Designing an antibody Fv against 7,8-dihydroneopterin aldolase

The target, bacterial 7,8-dihydroneopterin aldolase: MDSFDRIDIEDLHLRCVIGIHDWERKITQDVIVGVTLFADLRAAGASDDIADTVDYKTTTKAIIKMVESSSFQLVEALAEEVATLCLENSRVMRCRIAVQKPGALRFARTVGVTIERSRPA

The starting binder, numbered sequentially along each chain: VH: QVQLQQSGAELVKPGASVKLSCKASGYTITDHAMQWVKQRPGQGLEWIGEIYPRHRDTNYNQKFKGKATLTVDTSSSTAYMQLSSLTSEDSAVYYCANLNQLFHYWGQGTTLTVSS VL: DVVMTQTPLSLPVSLGDQASISCRSSQSLLRPSARSNFHWYLQKPGQSPKLLIYKVSERYSGVPDRFSGSGSGTDFTLKISRVEAEDLGVYFCSQGSKTTDTFGGGTKLEIK

Folding the sequences together gives this model.
């Protein structure tokens, strides 16, 4: 029950306005978005029928559109919005979202947040 | 300084195809999505779709899948929309636009007339 | 797709009147950490549409403060406190919260 298959959408390299500083409000920056969708993939695997799959292409398109038009101050808020989009697909039972802001810390390759969200009870 | 300059009016016959253009200047075309909007005379606005020139992903209104094809040539800073199998229902003004609240510009529109 | 329904279709006014235009979406546009991607446009005759209000209530640059937007979820309103001649035209609402943007059918603001 608590062991789902997963679909990995790794390292979406997107650009958006993000951050709290005045200069950040006026420019776009690189963000890297990683998504793991937890779902039961057995039906699609057995049938080879697109009607049985998790439509991760549509989810990815929604994420790209939302992120590249967004202007959040906090990466946490951006991650919450990504999670909301993932859970709009009823076949997705849980998701893991990573949002990274490369170059935000001088000596780190990247810094970011990772969250997990499940369908409401 | 930002300008979306659209191609001129087109008069075409039913069944033909047409390719409309939208040249971007005053910004780098890969920085923003390009949207296309249809407006028939005396009617409202219909969103056709969008293209992200940086990675060429597209989203289409389901009504226009198979009718419209969006492309971009980043070297010429020009977005294109091809309309196929034209009918009188395709007669309209077509706009290209950046519909982002942080970067919001419209082309002047291209009038397409499909007539026998 | 999210259907946007505007009322009224035509709004005759006298100059100086208050005007109110409604837009309803077929699905909630609520976001957990942001205002809805819901916007208002004005199209004057012979012109391209122009953005008036973005993110429900934010006036675009150069838009007079007699324009105000409000609403949440599925119900949104544009108000004009004192209609001037330059305000006449067709108003459209829009949403961009999904993979497809959609527009309302338009409301024509015109002189009685």
């Amino acid at each position: 029950m608590d062991s789902f298959d997963r679909i990995d959408i790794e390292d979406l390299h997107l650009r958006c306005v993000i951050g709290i500083h005045d200069w950040e409000r006026k420019i776009t920056q690189d963000v890297i978005v990683g998504v793991t969708l937890f779902a039961d993939l057995r039906a699609a695997g057995a049938s080879d029928d697109i009607a049985d799959t998790v439509d991760y292409k549509t989810t990815t398109k929604a994420i790209i559109k939302m992120v590249e038009s967004s202007s959040f101050q906090l990466v946490e808020a951006l991650a919450e919005e990504v999670a909301t989009l993932c859970l709009e697909n009823s076949r997705v039972m849980r998701c893991r979202i990573a949002v990274q802001k490369p170059g935000a810390l001088r000596f780190a390759r990247t810094v970011g947040v990772t969250i997990e969200r499940s369908r409401p009870a | 300084q930002v300008q979306l300059q659209q191609s001129g009016a087109e008069l075409v016959k039913p069944g033909a195809s047409v390719k409309l253009s939208c040249k971007a200047s005053g910004y780098t075309i890969t920085d923003h999505a390009m949207q296309w909007v249809k407006q028939r005379p005396g009617q409202g606005l219909e969103w056709i779709g969008e293209i992200y020139p940086r990675h060429r992903d597209t989203n289409y209104n389901q009504k226009f899948k198979g009718k419209a094809t969006l492309t971009v040539d980043t070297s010429s800073s020009t977005a294109y929309m091809q309309l196929s199998s034209l009918t009188s229902e395709d007669s309209a003004v077509y706009y290209c636009a950046n519909l982002n609240q942080l970067f919001h510009y419209w082309g002047q529109g291209t009038t397409l007339t499909v007539s026998s | 797709d999210v259907v946007m329904t505007q009322t009224p279709l035509s709004l005759p006014v006298s100059l100086g009147d208050q005007a109110s235009i409604s837009c309803r979406s077929s699905q909630s546009l609520l976001r957990p950490s942001a205002r809805s991607n819901f916007h208002w446009y004005l199209q004057k005759p012979g012109q391209s549409p122009k953005l008036l209000i973005y993110k429900v209530s934010e006036r675009y640059s150069g838009v007079p403060d007699r324009f105000s937007g409000s609403g949440s979820g599925t119900d949104f309103t544009l108000k004009i406190s004192r209609v001037e001649a330059e305000d006449l035209g067709v108003y459209f609402c829009s949403q961009g919260s999904k993979t497809t943007d959609t527009f309302g059918g338009g409301t024509k603001l015109e002189i009685k």

Every structure and outcome here is a computer prediction, with nothing measured in a lab.

1. Q: VL Gly96 grazes target Lys65, and VL Asp101 forms a salt bridge with it. What do VL p.Gly96Asp and p.Asp101Tyr do to binding? A: They are predicted to weaken it, so the starting design remains the current lead. No reliable pose emerges. Tyrosine cannot supply the lost negative charge, and an aspartate elsewhere in CDR-L3 apparently does not compensate.

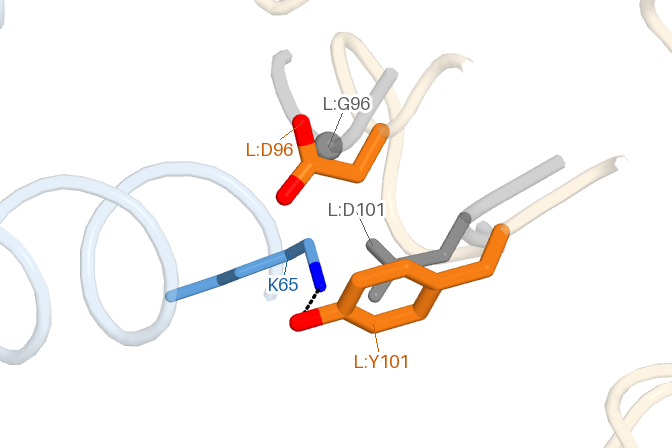
VL p.Asp101Tyr and p.Gly96Asp near target Lys65, with old side chains gray, new ones orange and target residues blue. Here and below, any dashes link polar atoms that lie close in one sampled model; the text goes by what most predictions agree on, which may be fewer bonds.

2. Q: VH His55 brushes target Ile64 and Glu68, while the VH Thr58 backbone hydrogen-bonds to target Lys61. VL Pro32 rests on target Glu81 and Thr84, and VL Ser33 rests on target Ala77 and hydrogen-bonds through its backbone to Glu81. Do VH p.His55Asn and p.Thr58Trp, with VL p.Pro32Tyr and p.Ser33Asn, sacrifice binding strength? A: Yes, predicted strength falls sharply. The candidate cannot be placed with confidence. The new aromatic rings may be too bulky, but no swap can be singled out.

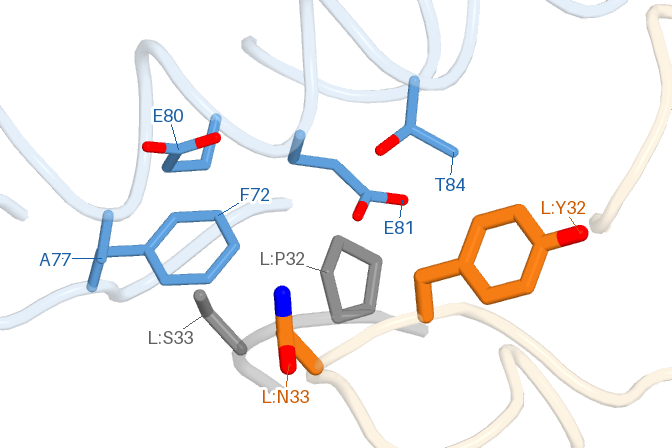
VL p.Ser33Asn and p.Pro32Tyr beside target Phe72, Ala77, Glu81 and Thr84.

3. Q: VL Arg31 lies against target Glu81 and pairs with its charge, while VL Asp101 pairs with target Lys65. Say VL p.Arg31Ile and p.Asp101Leu go in. Gain, loss, or no real change? A: A large predicted loss, with no dependable pose. Both swaps put hydrocarbon where a salt bridge was, probably leaving the target's charges unpartnered.

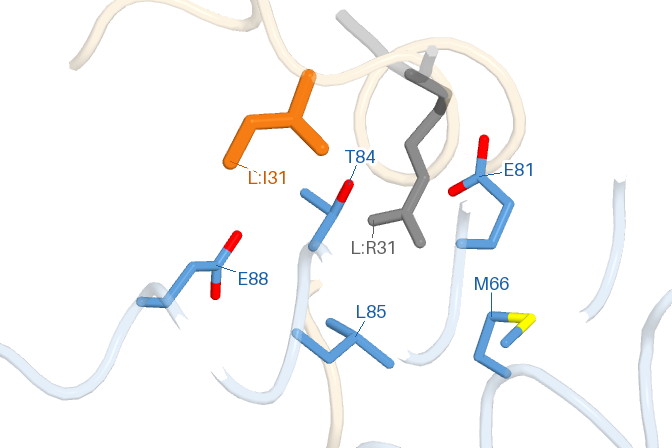
VL p.Arg31Ile, overlaid on the earlier design's pose, near target Glu81, Thr84 and Glu88.

4. Q: VH Leu102 nestles against target Val17 and Ser71. VL Arg31 and Pro32 meet target Glu81, the proline also reaching Thr84, and VL Gly96 skims target Lys65. After VH p.Leu102Gly and VL p.Arg31Glu, p.Pro32Ser and p.Gly96Arg, how well does this candidate bind? A: Less well, by prediction, and its placement is uncertain. Plausibly, glycine gives up packing, while the new glutamate and arginine each face a like charge.

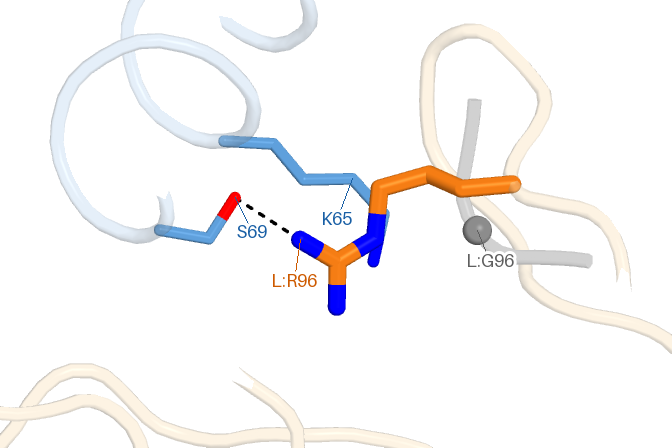
VL p.Gly96Arg near target Lys65 and Ser69.

5. Q: VH Tyr52, in CDR-H2, leans on target Ile64, and VL Ser36, in CDR-L1, has no consistent contact. Would a candidate with VH p.Tyr52Phe and VL p.Ser36Leu bind better or worse than the current lead? A: Better, in the model, and both swaps carry forward. VH Phe52 lies against target Lys65, whose hydrocarbon stem may suit a nonpolar ring, while VL Leu36 finds no regular partner. VL Arg31 picks up target Thr84 as VL Pro32 loses it. VL Ala34 leaves target Phe72, and VL Lys98 loses its salt bridge to target Glu88. These mixed changes do not clearly explain the gain.

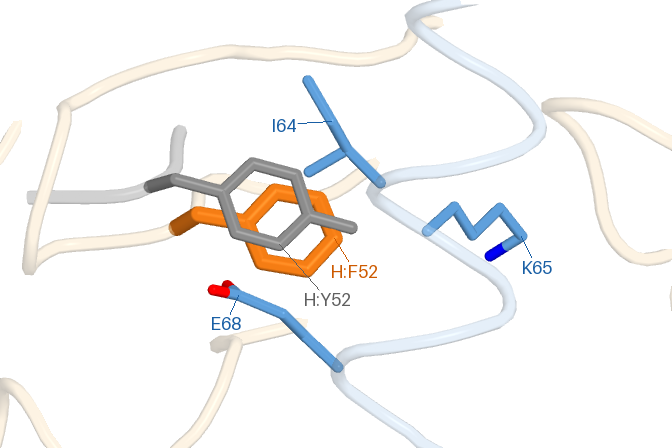
VH p.Tyr52Phe beside target Ile64, Lys65 and Glu68.

6. Q: VL Ala34 now has no lasting contact, and VL Asp101 still pairs with target Lys65. True or false: VL p.Ala34Pro and p.Asp101Lys would cost some binding. A: True, and the computed cost is large. No trustworthy pose is found. A lysine facing a lysine likely turns attraction into repulsion, and proline may also distort CDR-L1.

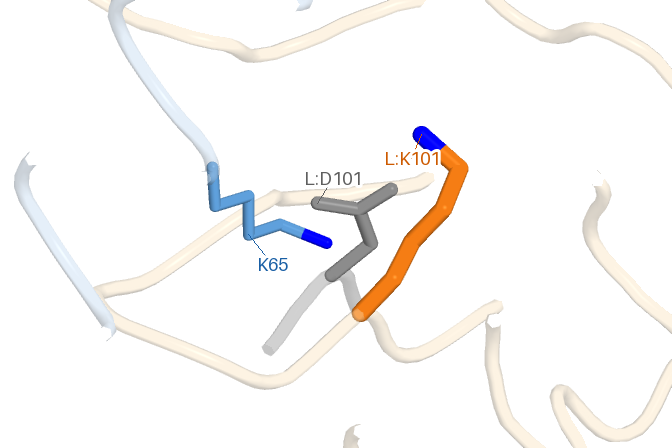
VL p.Asp101Lys near target Lys65.

7. Q: VL Arg31 lies along target Glu81 and Thr84, forming salt bridges with Glu81 and Glu88, and VL Asp101 holds target Lys65. What do VL p.Arg31Phe and p.Asp101Gly do to binding? A: They weaken predicted binding. Neither new residue keeps a stable contact. Since glycine adds no bulk, missing charge is a likelier explanation than crowding at VL position 101.

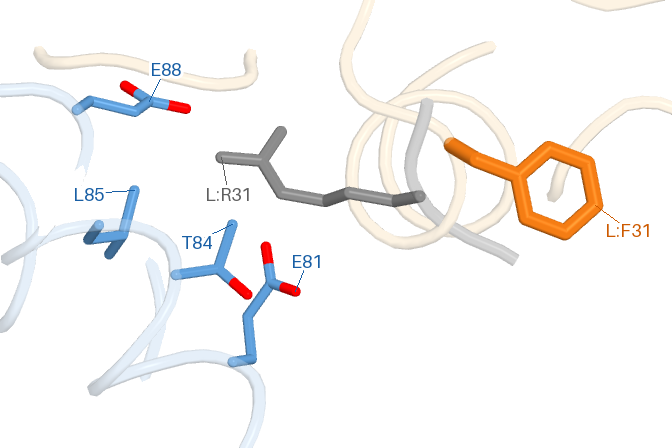
VL p.Arg31Phe near target Glu81, Thr84, Leu85 and Glu88.

8. Q: VH Glu50 presses against target Lys65 in a salt bridge, and VH Asn100, in CDR-H3, hydrogen-bonds to the backbone of target Ser69. Do VH p.Glu50Asp and p.Asn100Ala sacrifice binding strength? A: No, modelled strength improves, and this candidate becomes the current lead. The shorter VH Asp50 keeps the salt bridge without the packing, and VH Ala100 sits against target Ser69. A small side chain may let the loop settle closer, though neither swap is tested alone.

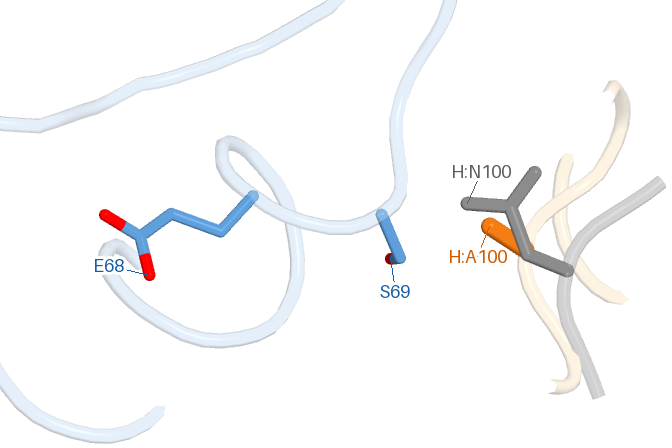
VH p.Asn100Ala beside target Glu68 and Ser69.

9. Q: VH His32 grazes target Thr28, VH Phe52 covers target Lys65 and Glu68, and VH His55 brushes target Ile64 and Glu68. VL Arg31 now pairs with target Glu88. Say VH p.His32Gly, p.Phe52Tyr and p.His55Leu go in with VL p.Arg31Ser. Gain, loss, or no real change? A: A predicted loss. VH Gly32 loses touch, VH Tyr52 keeps the ring's contacts, and VH Leu55 meets target Ile64. VL Ser31 offers only a hydrogen bond to target Glu81. Elsewhere, CDR-H3 loses contacts with target Ser69 and Ser71, and VL Lys55 reaches Ser71 but nears the like-charged target Arg25. The missing salt bridge and looser CDR-H3 may outweigh the new contacts.

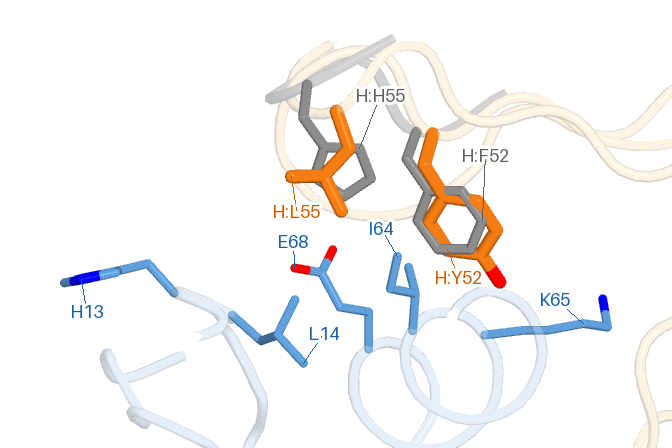
VH p.Phe52Tyr and p.His55Leu near target Ile64, Lys65 and Glu68.

10. Q: VH Phe52 covers target Lys65 and Glu68, and VH Asp57 pairs with target Lys61. VL Ser33 hydrogen-bonds to target Glu81, while VL Thr99 contacts target Lys61, Ala62 and Lys65. After VH p.Phe52Ala and p.Asp57Glu, with VL p.Ser33Lys and p.Thr99His, how well does this candidate bind? A: Less well, according to the model. VH Ala52 and Glu57 only skim the target, and VL Lys33 has no settled contact. VL His99 keeps target Ala62 and hydrogen-bonds to the backbone of target Thr58. That probably cannot repay the lost ring packing and salt bridge.

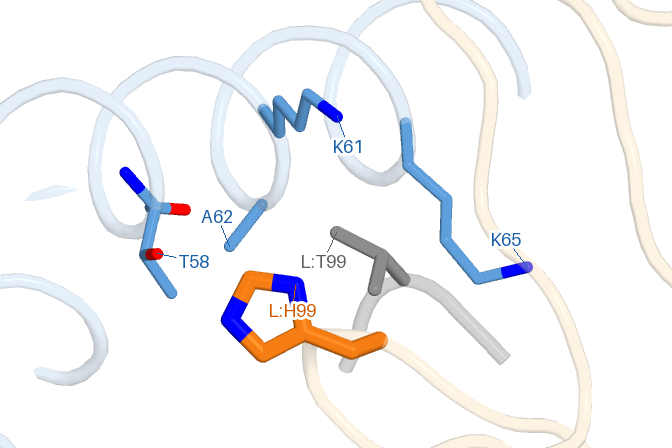
VL p.Thr99His beside target Thr58, Lys61, Ala62 and Lys65.

11. Q: VH Asp31 lightly touches target Arg15 and Thr28, VH Phe52 lies on target Lys65 and Glu68, VH Asp57 pairs with target Lys61, and VH Ala100 meets target Ser69. Would VH p.Asp31Gln, p.Phe52Asp, p.Asp57Trp and p.Ala100Val bind better or worse than the current lead? A: Far worse, as computed. VH Gln31 loses contact, and VH Val100 still meets target Ser69, though its loop loses contacts with target Ser71. VH Asp52 sits near the negative target Glu68, and VH Trp57 rests on target Thr60 and Lys61 without a salt bridge. Repulsion and lost charge pairing are the likely causes.

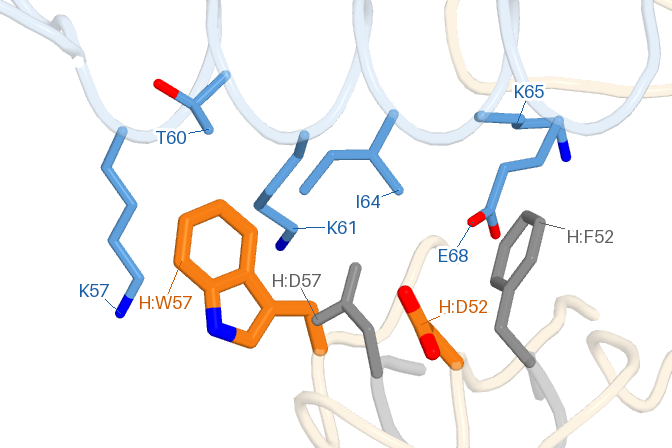
VH p.Asp57Trp and p.Phe52Asp near target Thr60, Lys61, Lys65 and Glu68.

12. Q: VH Asp57 forms a salt bridge with target Lys61, as VL Arg31 does with target Glu88. True or false: VH p.Asp57Glu and VL p.Arg31Phe would cost some binding. A: True, predicted binding drops. The binder shifts, VH Glu57 pairs with target Lys57 instead, and VL Phe31 rests on target Thr84. VH Arg54 and Asn59 lose hydrogen bonds to target His13 and Lys61, respectively. Glutamate also misses the Lys61 salt bridge in candidate 10, suggesting that length matters as well as charge.

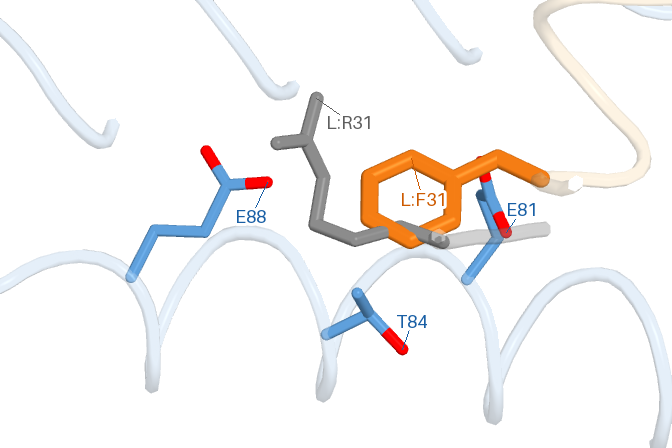
VL p.Arg31Phe beside target Glu81, Thr84 and Glu88.

13. Q: VL Arg31 pairs with target Glu88. More faintly, VH Asp31 touches target Arg15 and Thr28, VL Asn37 touches target Ser69, and VL Thr100 touches target Lys65. What do VH p.Asp31Phe and VL p.Arg31Ser, p.Asn37His and p.Thr100Tyr do to binding? A: They greatly weaken predicted binding, leaving the pose unresolved. VL p.Arg31Ser comes with a milder loss in candidate 9, so the added rings may contribute by crowding the interface.

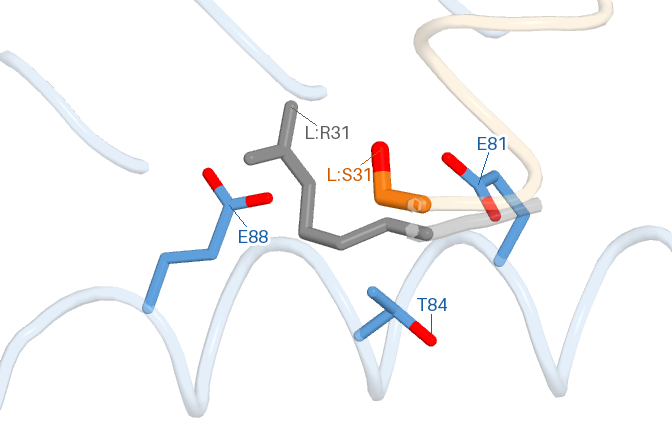
VL p.Arg31Ser near target Glu81, Thr84 and Glu88.

14. Q: VH Arg54 hydrogen-bonds to the backbone of target His13, lies along target Leu14 and Arg15, and pairs with target Glu68. VH Asp31 grazes target Arg15 and Thr28, VL Pro32 grazes target Glu81 and Thr84, and VL Ser33 hydrogen-bonds to that glutamate. Do VH p.Asp31Thr and p.Arg54Ser, with VL p.Pro32Arg and p.Ser33Lys, sacrifice binding strength? A: Yes, heavily, in the prediction, and no convincing pose remains. Serine lacks arginine's reach and charge, and extra positive residues near the target's acidic helix apparently cannot compensate.

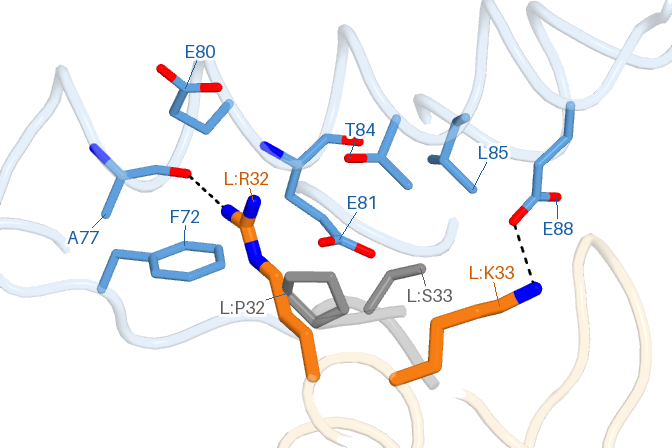
VL p.Pro32Arg and p.Ser33Lys near target Glu80, Glu81, Thr84 and Glu88.

15. Q: VH His32 just reaches target Thr28, VH Asp50 pairs with target Lys65, and neither VH Leu99 nor VL Ser97 has a persistent contact. Say VH p.His32Tyr, p.Asp50Glu and p.Leu99Arg go in with VL p.Ser97Gly. Gain, loss, or no real change? A: A predicted gain, and all are kept. VH Tyr32 settles against target Thr28, and the restored VH Glu50 adds packing to its salt bridge. VL Gly97 brushes target Lys65, while VH Arg99 has no regular partner. Fuller packing with the charge pairs preserved may explain the improvement, but the credit cannot be divided.

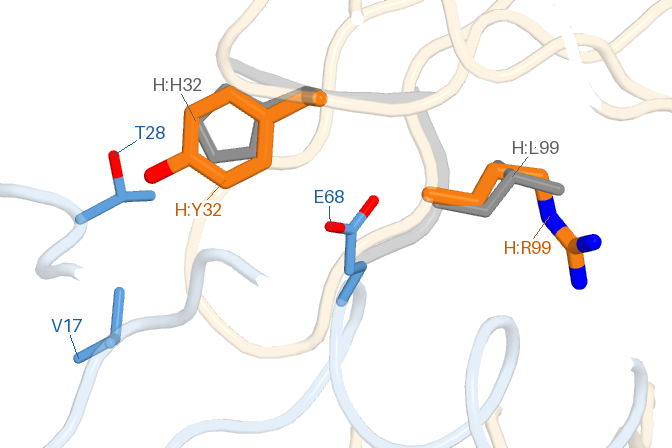
VH p.His32Tyr and p.Leu99Arg near target Val17, Thr28 and Glu68.

Candidate 15 is the best overall, with a confidently modelled interface and far better predicted binding than the start. It carries VH p.His32Tyr, p.Tyr52Phe, p.Leu99Arg and p.Asn100Ala, plus VL p.Ser36Leu and p.Ser97Gly.

Its sequence: VH: QVQLQQSGAELVKPGASVKLSCKASGYTITDYAMQWVKQRPGQGLEWIGEIFPRHRDTNYNQKFKGKATLTVDTSSSTAYMQLSSLTSEDSAVYYCANRAQLFHYWGQGTTLTVSS VL: DVVMTQTPLSLPVSLGDQASISCRSSQSLLRPSARLNFHWYLQKPGQSPKLLIYKVSERYSGVPDRFSGSGSGTDFTLKISRVEAEDLGVYFCSQGGKTTDTFGGGTKLEIK

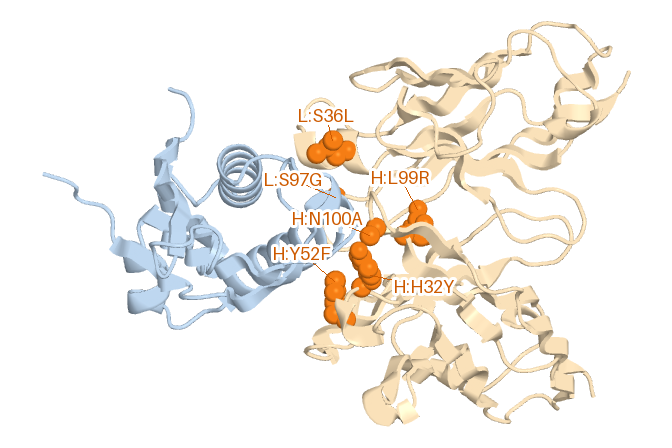
The whole final complex, with the target pale blue, the binder pale orange and side chains that differ from the start as orange spheres.

For this target, the predictions favor matched charges: an acid at VH 50 and aspartate at VL 101 for target Lys65, aspartate at VH 57 for target Lys61, and arginines at VH 54 and VL 31 for target Glu68 and Glu88. In the best design, VH Asp31 also pairs with target Arg15, and VL Lys98 with Glu88.

Around these, they favor close packing: VH Phe52 over target Ile64, Lys65 and Glu68, VH Tyr32 on target Thr28, and VL Leu36 on target Phe72. A small VH Ala100, with VH Gln101 and Leu102, fits target Ser69 to Ser71, and VL Ser33 hydrogen-bonds to target Glu81.

They disfavor removing or reversing the paired charges, lengthening VH Asp57 and dropping the ring at VH 52. Every candidate that replaces VL Arg31 or Asp101 fares worse, although swaps always come in groups, so each position's role remains an inference.